Designing a minibinder against protoporphyrinogen IX dehydrogenase

How does a small protein grip a surface where oily side chains lie beside charges and exposed backbone? Covering hydrocarbon is generally favorable, but a polar group that loses its water needs a new partner. A 65-residue helical minibinder faces this problem on our target, protoporphyrinogen IX dehydrogenase [menaquinone] from Betaproteobacteria. All structures and outcomes here are computed predictions, untested by experiment.

Target sequence: MSRVLVVFASVEGQARRIAERIGAALKAQGHGVSLVPADSIGLADEVSLHDGVVVGGSVRFGSHSRALISFAREARDAIDSRPNAFFSVCLSAGGPNPKPAVAQGYIDAFMTATGWKPRRVAGFAGSLLYSRYNPILRFVMRLISRKAKGETDTSRDYEYTDWGAVDAFARGFAGDVASTSVVSPGNVRSS

Starting binder: MSEKIKKEIEELIEKLNDELLEHIPEIIDIVRGVMLFEEASNEEQLKYAGEAVIDFAKKKGIKLN

This is the structural model for those sequences.
Amino acid sequence: MSRVLVVFASVEGQARRIAERIGAALKAQGHGVSLVPADSIGLADEVSLHDGVVVGGSVRFGSHSRALISFAREARDAIDSRPNAFFSVCLSAGGPNPKPAVAQGYIDAFMTATGWKPRRVAGFAGSLLYSRYNPILRFVMRLISRKAKGETDTSRDYEYTDWGAVDAFARGFAGDVASTSVVSPGNVRSS
Amino acid sequence: MSEKIKKEIEELIEKLNDELLEHIPEIIDIVRGVMLFEEASNEEQLKYAGEAVIDFAKKKGIKLN
């Protein structure tokens, strides 16, 4: 049985939901899953205890969180030595006003900041979860949307995440882990 | 919400010129990140969010109104 570490950083919950969906898909394939926030103490040391690692998070303040970057930088050699994947969550990755070059720019900046070149990379659209916003933030967002001539209905949540794309990412990564977990006569067992 | 805060928000939104409006997803990520993440009064959060949008505009070479 292979074990996968899923590390996430989330602002309003969407990157957590994506990480949870990936974890569920890996469990369905027979893998053990540890799902952990990026700011967990001692997390870099946990990578070598797992057969694969998924790292992902939402963009905030124009970049990925310091905790996520610090984890991936500190653990880079261990991550590089096993099946690994990265996902980035931002509004520019989809929704009504997609900006693919911006979404890719966040991914590129993360790779530069960490020195890690993930084996699988995906950008996923986030959400606008107005039900979680205070009235002042809702008003700000409504005025921004009005000025941009976009959707102004702040009484509902908007989810732009392509869950099919998330599932495909998870299946691809599960395949990578399965291909490294061969148990047969003469094969080396993981320690 | 107070009329003072409402007026402050309206004044900040009026500074979003057409060039900045081409970057709406990025601006939303910034503003939402500040206002959901910073443990501060609403007035302080609005100030920080405005400063972050100004910094974004500066890095993009965009002049504000």
């Amino acid at each position: 049985m292979s074990r996968v570490l899923v590390v996430f950083a989330s602002v309003e919950g969407q990157a957590r939901r994506i990480a949870e969906r990936i974890g569920a898909a890996l469990k369905a394939q027979g893998h053990g899953v540890s799902l952990v926030p990026a700011d967990s103490i001692g997390l870099a040391d946990e990578v070598s205890l797992h057969d694969g690692v998924v790292v992902g998070g939402s963009v905030r303040f124009g970049s990925h969180s310091r905790a996520l970057i610090s984890f991936a930088r500190e653990a880079r050699d261990a991550i590089d030595s096993r099946p690994n994947a990265f996902f980035s969550v931002c509004l520019s990755a989809g929704g009504p006003n997609p900006k693919p070059a911006v979404a890719q720019g966040y991914i590129d900046a993360f790779m530069t900041a960490t020195g890690w070149k993930p084996r699988r990379v995906a950008g996923f659209a986030g959400s606008l979860l107005y039900s979680r916003y205070n009235p002042i933030l809702r008003f700000v967002m409504r005025l921004i949307s009005r000025k941009a001539k976009g959707e102004t209905d702040t009484s509902r949540d908007y989810e732009y995440t392509d869950w099919g794309a998330v599932d495909a990412f998870a299946r691809g990564f599960a395949g990578d882990v399965a291909s490294t977990s061969v148990v047969s006569p003469g094969n080396v067992r993981s320690s | 919400m107070s009329e003072k805060i409402k007026k402050e928000i309206e004044e900040l939104i009026e500074k979003l010129n057409d060039e900045l409006l081409e970057h709406i997803p990025e601006i939303i990520d910034i503003v939402r990140g500040v206002m959901l993440f910073e443990e501060a009064s609403n007035e302080e959060q609005l100030k920080y969010a405005g400063e972050a949008v100004i910094d974004f505009a500066k890095k993009k070479g965009i002049k504000l109104n």

Each mutant carries replacements in the binder and is compared with its parent, the running best, which is initially the starting design.

1. Q: What happens to binding if we go with E26->L? A: It is predicted to weaken, so we keep the starting design. In binder helix 2, E26 rests against target V102, and leucine reaches target Y106 as well. The added contact does not explain the loss.

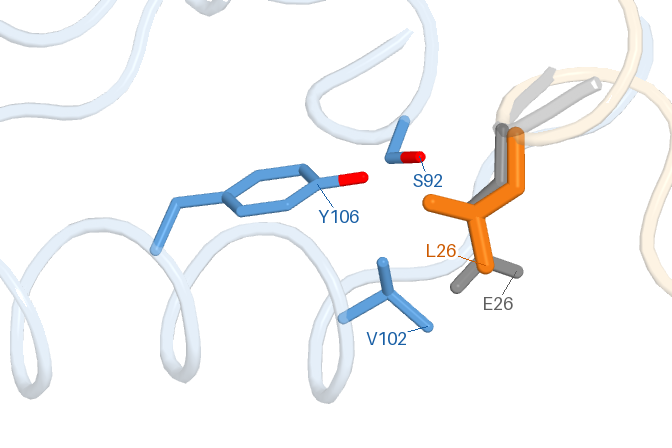
E26->L is shown with the old side chain in gray, the new one in orange, and target S92, V102 and Y106 in blue. These views use one predicted model apiece and draw its polar contacts as dashes; the description keeps to bonds found in a majority of the models.

2. Q: Can you tell me whether R32->I damages the interface? A: No, binding is expected to hold, though the running best keeps arginine. From helix 2, R32 forms a salt bridge with target E12 and hydrogen bonds to target Y133 and the S127 backbone. Isoleucine instead lies against target Y133 and M141, and that nonpolar contact may offset the lost bonds.

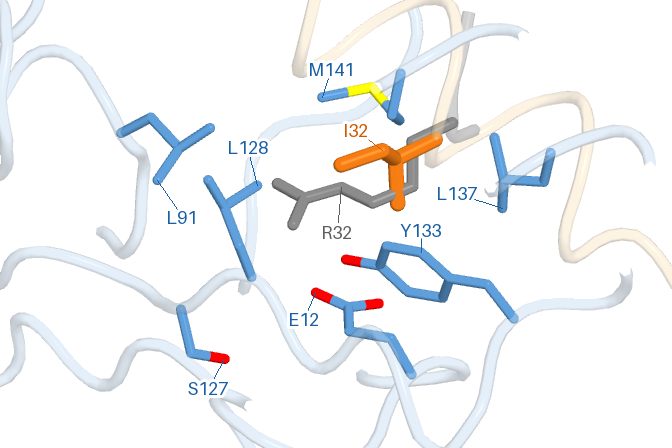
R32->I is shown with target E12, S127, Y133 and M141.

3. Q: We need a binder at least as good as the running best. Does I24->Y with M35->F clear that bar? A: Yes, it surpasses it in the prediction and becomes the running best. In helix 2, tyrosine keeps isoleucine's contacts with target I144 and A148 and adds a hydrogen bond to target S145. Phenylalanine, like methionine, meets target I136 and L137. Both rings plausibly suit these oily patches, but this mutant cannot divide the credit.

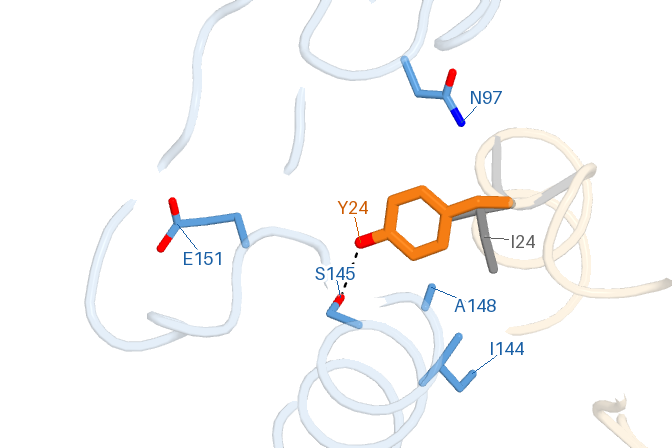
I24->Y is shown with target I144, S145 and A148.

4. Q: Briefly, what does L16->E do to binding? A: It severely impairs predicted binding, so leucine stays. This loop residue touches target I144 and makes a backbone hydrogen bond to target K147. With glutamate, no reliable binding arrangement emerges, perhaps because a charge is costly against hydrocarbon.

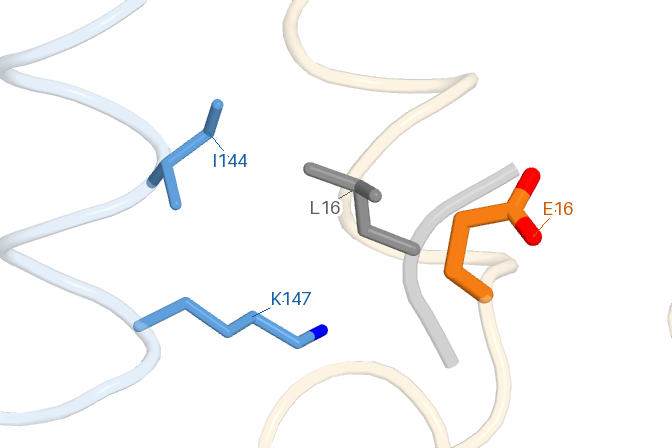
L16->E is shown with target I144 and K147.

5. Q: Is L21->F with F35->E a gain-of-affinity combination? A: No, computed affinity falls sharply, and we keep neither. In helix 2, F21 adds target I144 to leucine's contacts with target K147 and A148. Position 35 leaves target I136 and L137 for V11 and Y133, bringing its new negative charge near target E12. Repulsion is a plausible cause, though F21 may contribute.

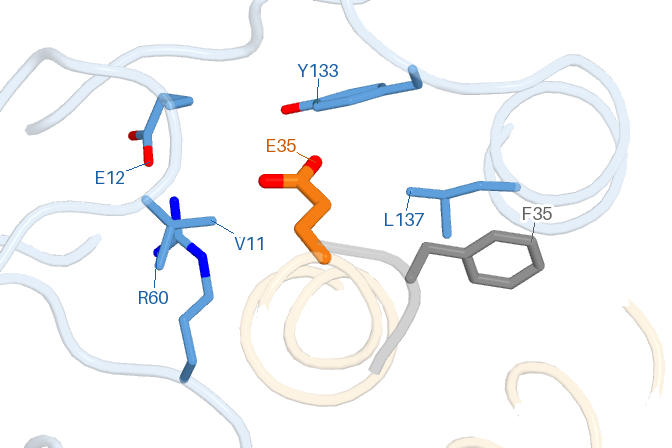
F35->E is shown near target V11, E12 and Y133, with the old binder laid onto the new pose.

6. Q: If V34->I were built, would it beat the running best? A: Probably not; they are predicted to be even, and valine stays. Either side chain leans from helix 2 onto target F61, so the extra carbon seems to add little.

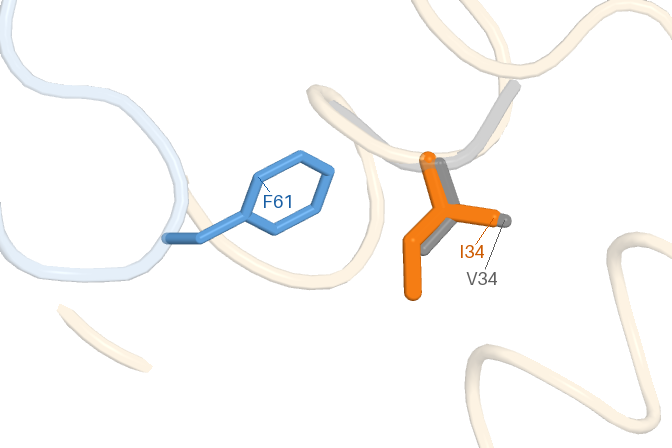
V34->I is shown with target F61.

7. Q: What happens if we go with L12->F and R32->K? A: Modelled binding gets much weaker, and both are dropped. L12 in helix 1 only grazes target V140, while binder R32 bonds to target E12, S127 and Y133. The mutant cannot be placed with confidence. The ring may crowd its surroundings, or lysine may bury a charge without arginine's hydrogen bonds; we cannot tell which.

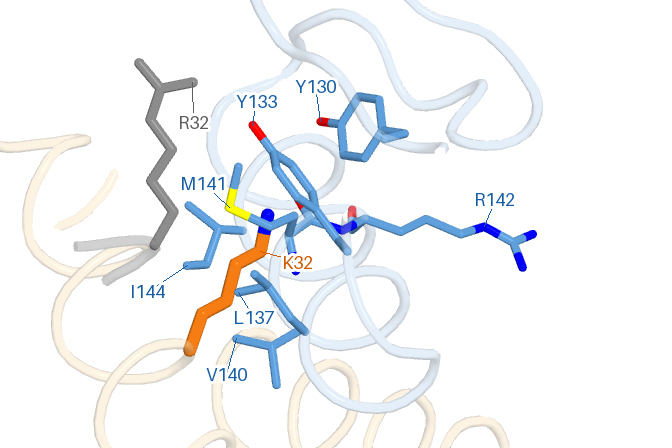
R32->K is shown near target Y133, L137 and M141, with the mutant laid onto the earlier pose.

8. Q: Does F35->I with N42->L damage the interface? A: Yes, binding is expected to suffer, so the running best stands. Isoleucine keeps target L137 but loses I136. In helix 3, L42 still touches target I136 but lacks asparagine's hydrogen bond to target N134. Either loss might outweigh the contacts gained elsewhere.

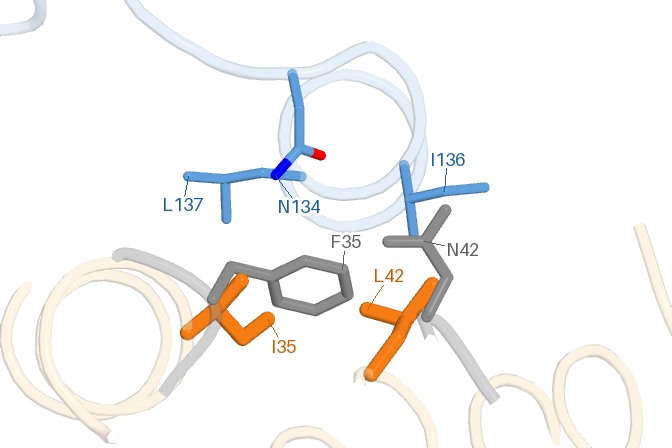
F35->I and N42->L are shown with target N134, I136 and L137.

9. Q: Does D29->L at least match the running best? A: No, it is predicted to fall far short and is discarded. D29 in helix 2 just brushes target C90 and L91, yet leucine leaves no convincing complex. Such faint contacts explain little, though the position may need a polar group.

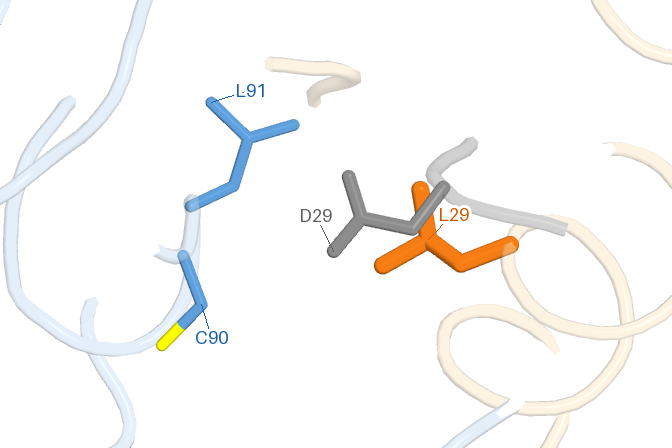
D29->L is shown near target C90 and L91, with the mutant laid onto the earlier pose.

10. Q: In short, how do Y24->M and V31->W affect binding? A: They greatly impair it in the model, and neither is kept. Methionine retains target I144 but loses A148 and the S145 hydrogen bond. Also in helix 2, tryptophan adds target V140 to valine's contact with I144. The missing tyrosine, the added bulk or both could be responsible.

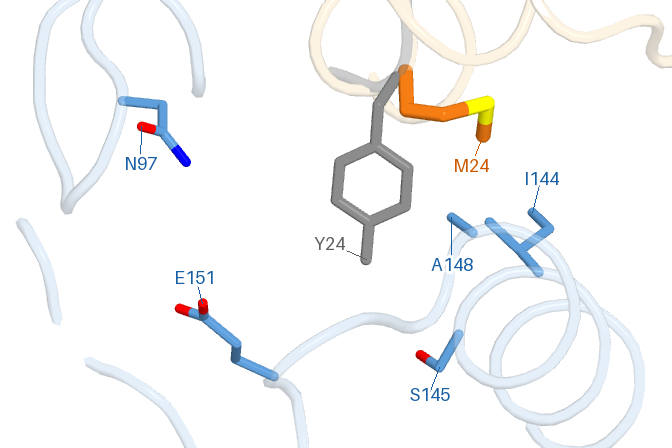
Y24->M is shown with target I144, S145 and A148.

11. Q: Is L16->R a gain-of-affinity replacement? A: No, it greatly reduces predicted affinity, so leucine remains. Where leucine meets target I144 and K147, arginine yields no dependable fit. Both signs of charge now fare badly here, suggesting that this loop position needs a nonpolar side chain.

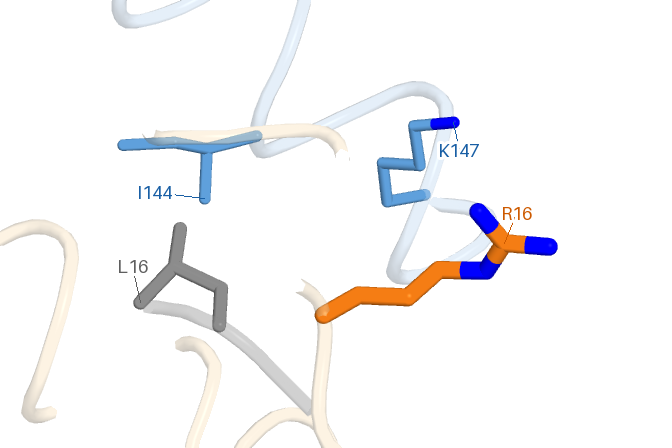
L16->R is shown with target I144 and K147.

12. Q: Suppose we built I5->M with I13->L; would it beat the running best? A: Probably not; the prediction is a tie, and we keep both isoleucines. In helix 1, position 5 still touches target I136. Position 13 still meets target L143 and I144 and keeps its backbone hydrogen bond to target K147. Similar oily side chains apparently do the same job.

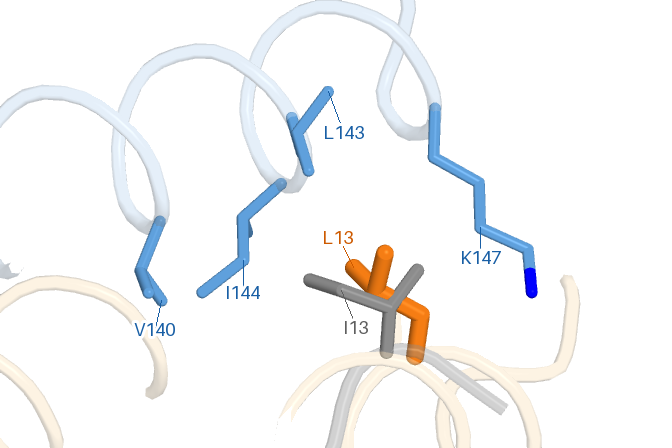
I13->L is shown with target L143, I144 and K147.

13. Q: What happens to binding with I9->K and I30->A? A: It is computed to weaken, so neither carries forward. I9 in helix 1 covers target F139 and V140, whereas lysine keeps only F139. In helix 2, I30 skims target F61, and A30 forms a hydrogen bond with it, backbone to backbone. A charge on the oily patch may outweigh that gain, but the effects are not separated.

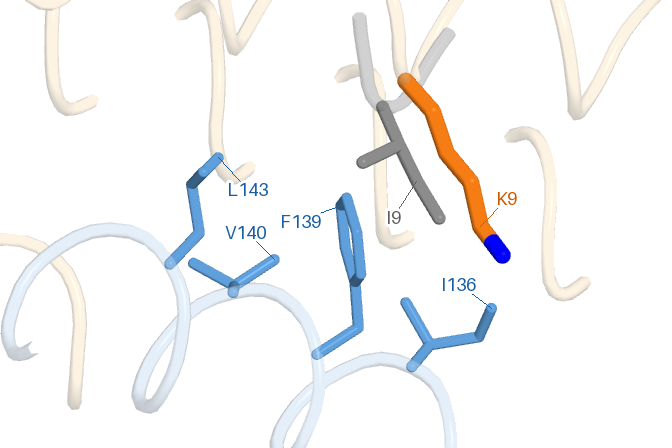
I9->K is shown with target F139 and V140.

14. Q: Would you say D29->E damages the interface? A: No, it is predicted to benefit binding and becomes the running best. Aspartate hardly reaches target C90 and L91, while glutamate settles against both and hydrogen bonds to the L91 backbone. One more methylene probably gives the same charge the reach it needs.

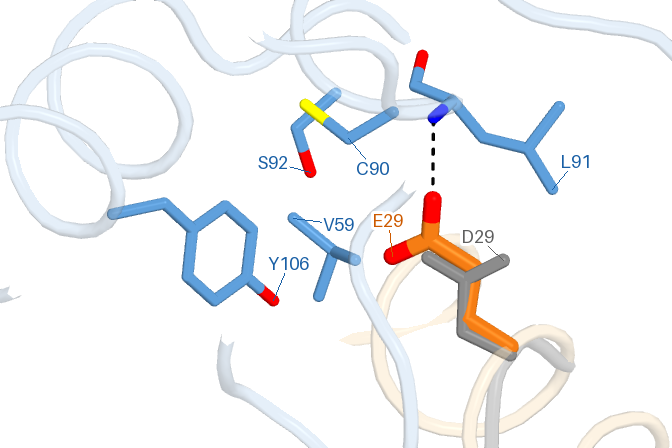
D29->E is shown with target C90, L91 and S92.

15. Q: Does E29->P with V31->H clear the bar set by the running best? A: No, its predicted binding falls far short, and we drop both. Binder E29 bonds to target L91 and binder V31 touches target I144, but the mutant has no trustworthy placement. Proline cannot make glutamate's bond and may distort helix 2, while histidine brings polarity to an oily contact. Either could be enough.

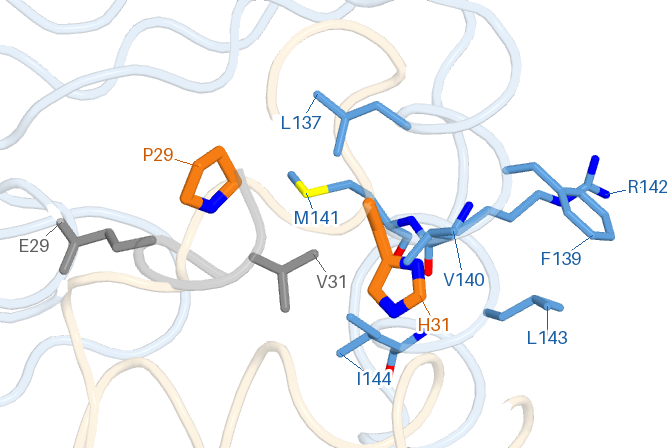
E29->P and V31->H are shown near target V140, M141 and I144, with the mutant laid onto the earlier pose.

16. Q: Briefly, what about Y24->I? A: It impairs modelled binding, so tyrosine stays. Isoleucine holds target A148 but loses I144 and the S145 hydrogen bond. This reversal isolates position 24 and supports a benefit from tyrosine itself, whether through its ring, its hydroxyl or both.

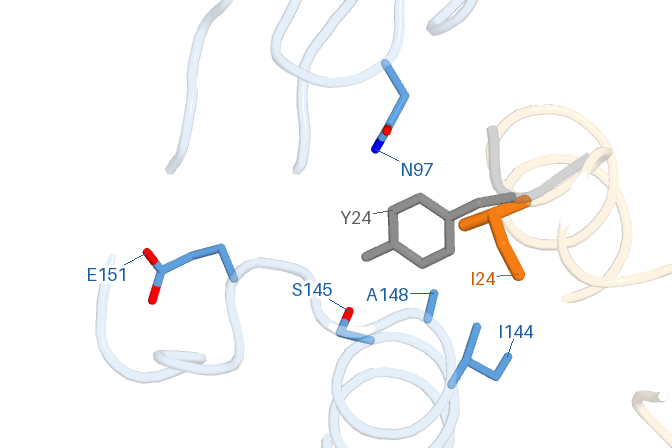
Y24->I is shown with target I144, S145 and A148.

17. Q: Does E14->K gain affinity? A: No, predicted affinity drops steeply, and glutamate stays. E14 in helix 1 forms a salt bridge with target K147 in the starting design but scarcely touches it in the running best. Lysine gives no credible complex. Repulsion from target K147 is possible, though so faint a contact hardly explains the size of the loss.

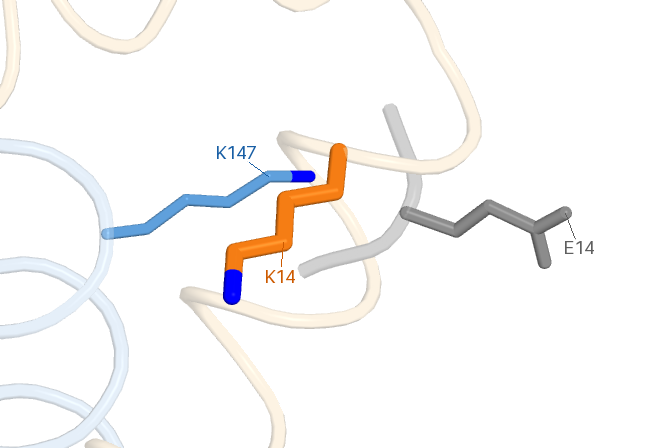
E14->K is shown near target K147, with the mutant laid onto the earlier pose.

The best design overall is mutant 14, which carries I24->Y, D29->E and M35->F and is predicted to bind far better than the start.

Final binder: MSEKIKKEIEELIEKLNDELLEHYPEIIEIVRGVFLFEEASNEEQLKYAGEAVIDFAKKKGIKLN

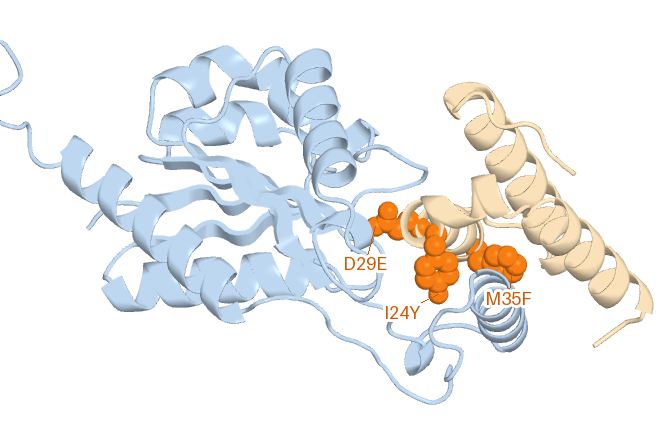
The final complex is shown with the target in pale blue, the binder in pale orange, and side chains that differ from the start as orange spheres.

So what does this target want? The predictions favor nonpolar cover along the target helix from I136 to A148, supplied by binder I9, I13, L16, L21, I28, V31 and F35. They also favor polar groups that reach a partner: binder Y24 at target S145, and binder E29 at the backbone of target L91. The separate contribution of binder F35 remains unknown. Similar oily side chains are tolerated at binder positions 5, 13 and 34, and position 32 accepts isoleucine as well as arginine, at least in the starting design.

The predictions disfavor a charge at binder position 16, lysine at 14, leucine at 26 or 29, and a return to isoleucine at 24. With less certainty, because the replacements come in pairs, they also argue against a charge at 9 or 35, proline at 29, and a bulky or polar side chain at 31.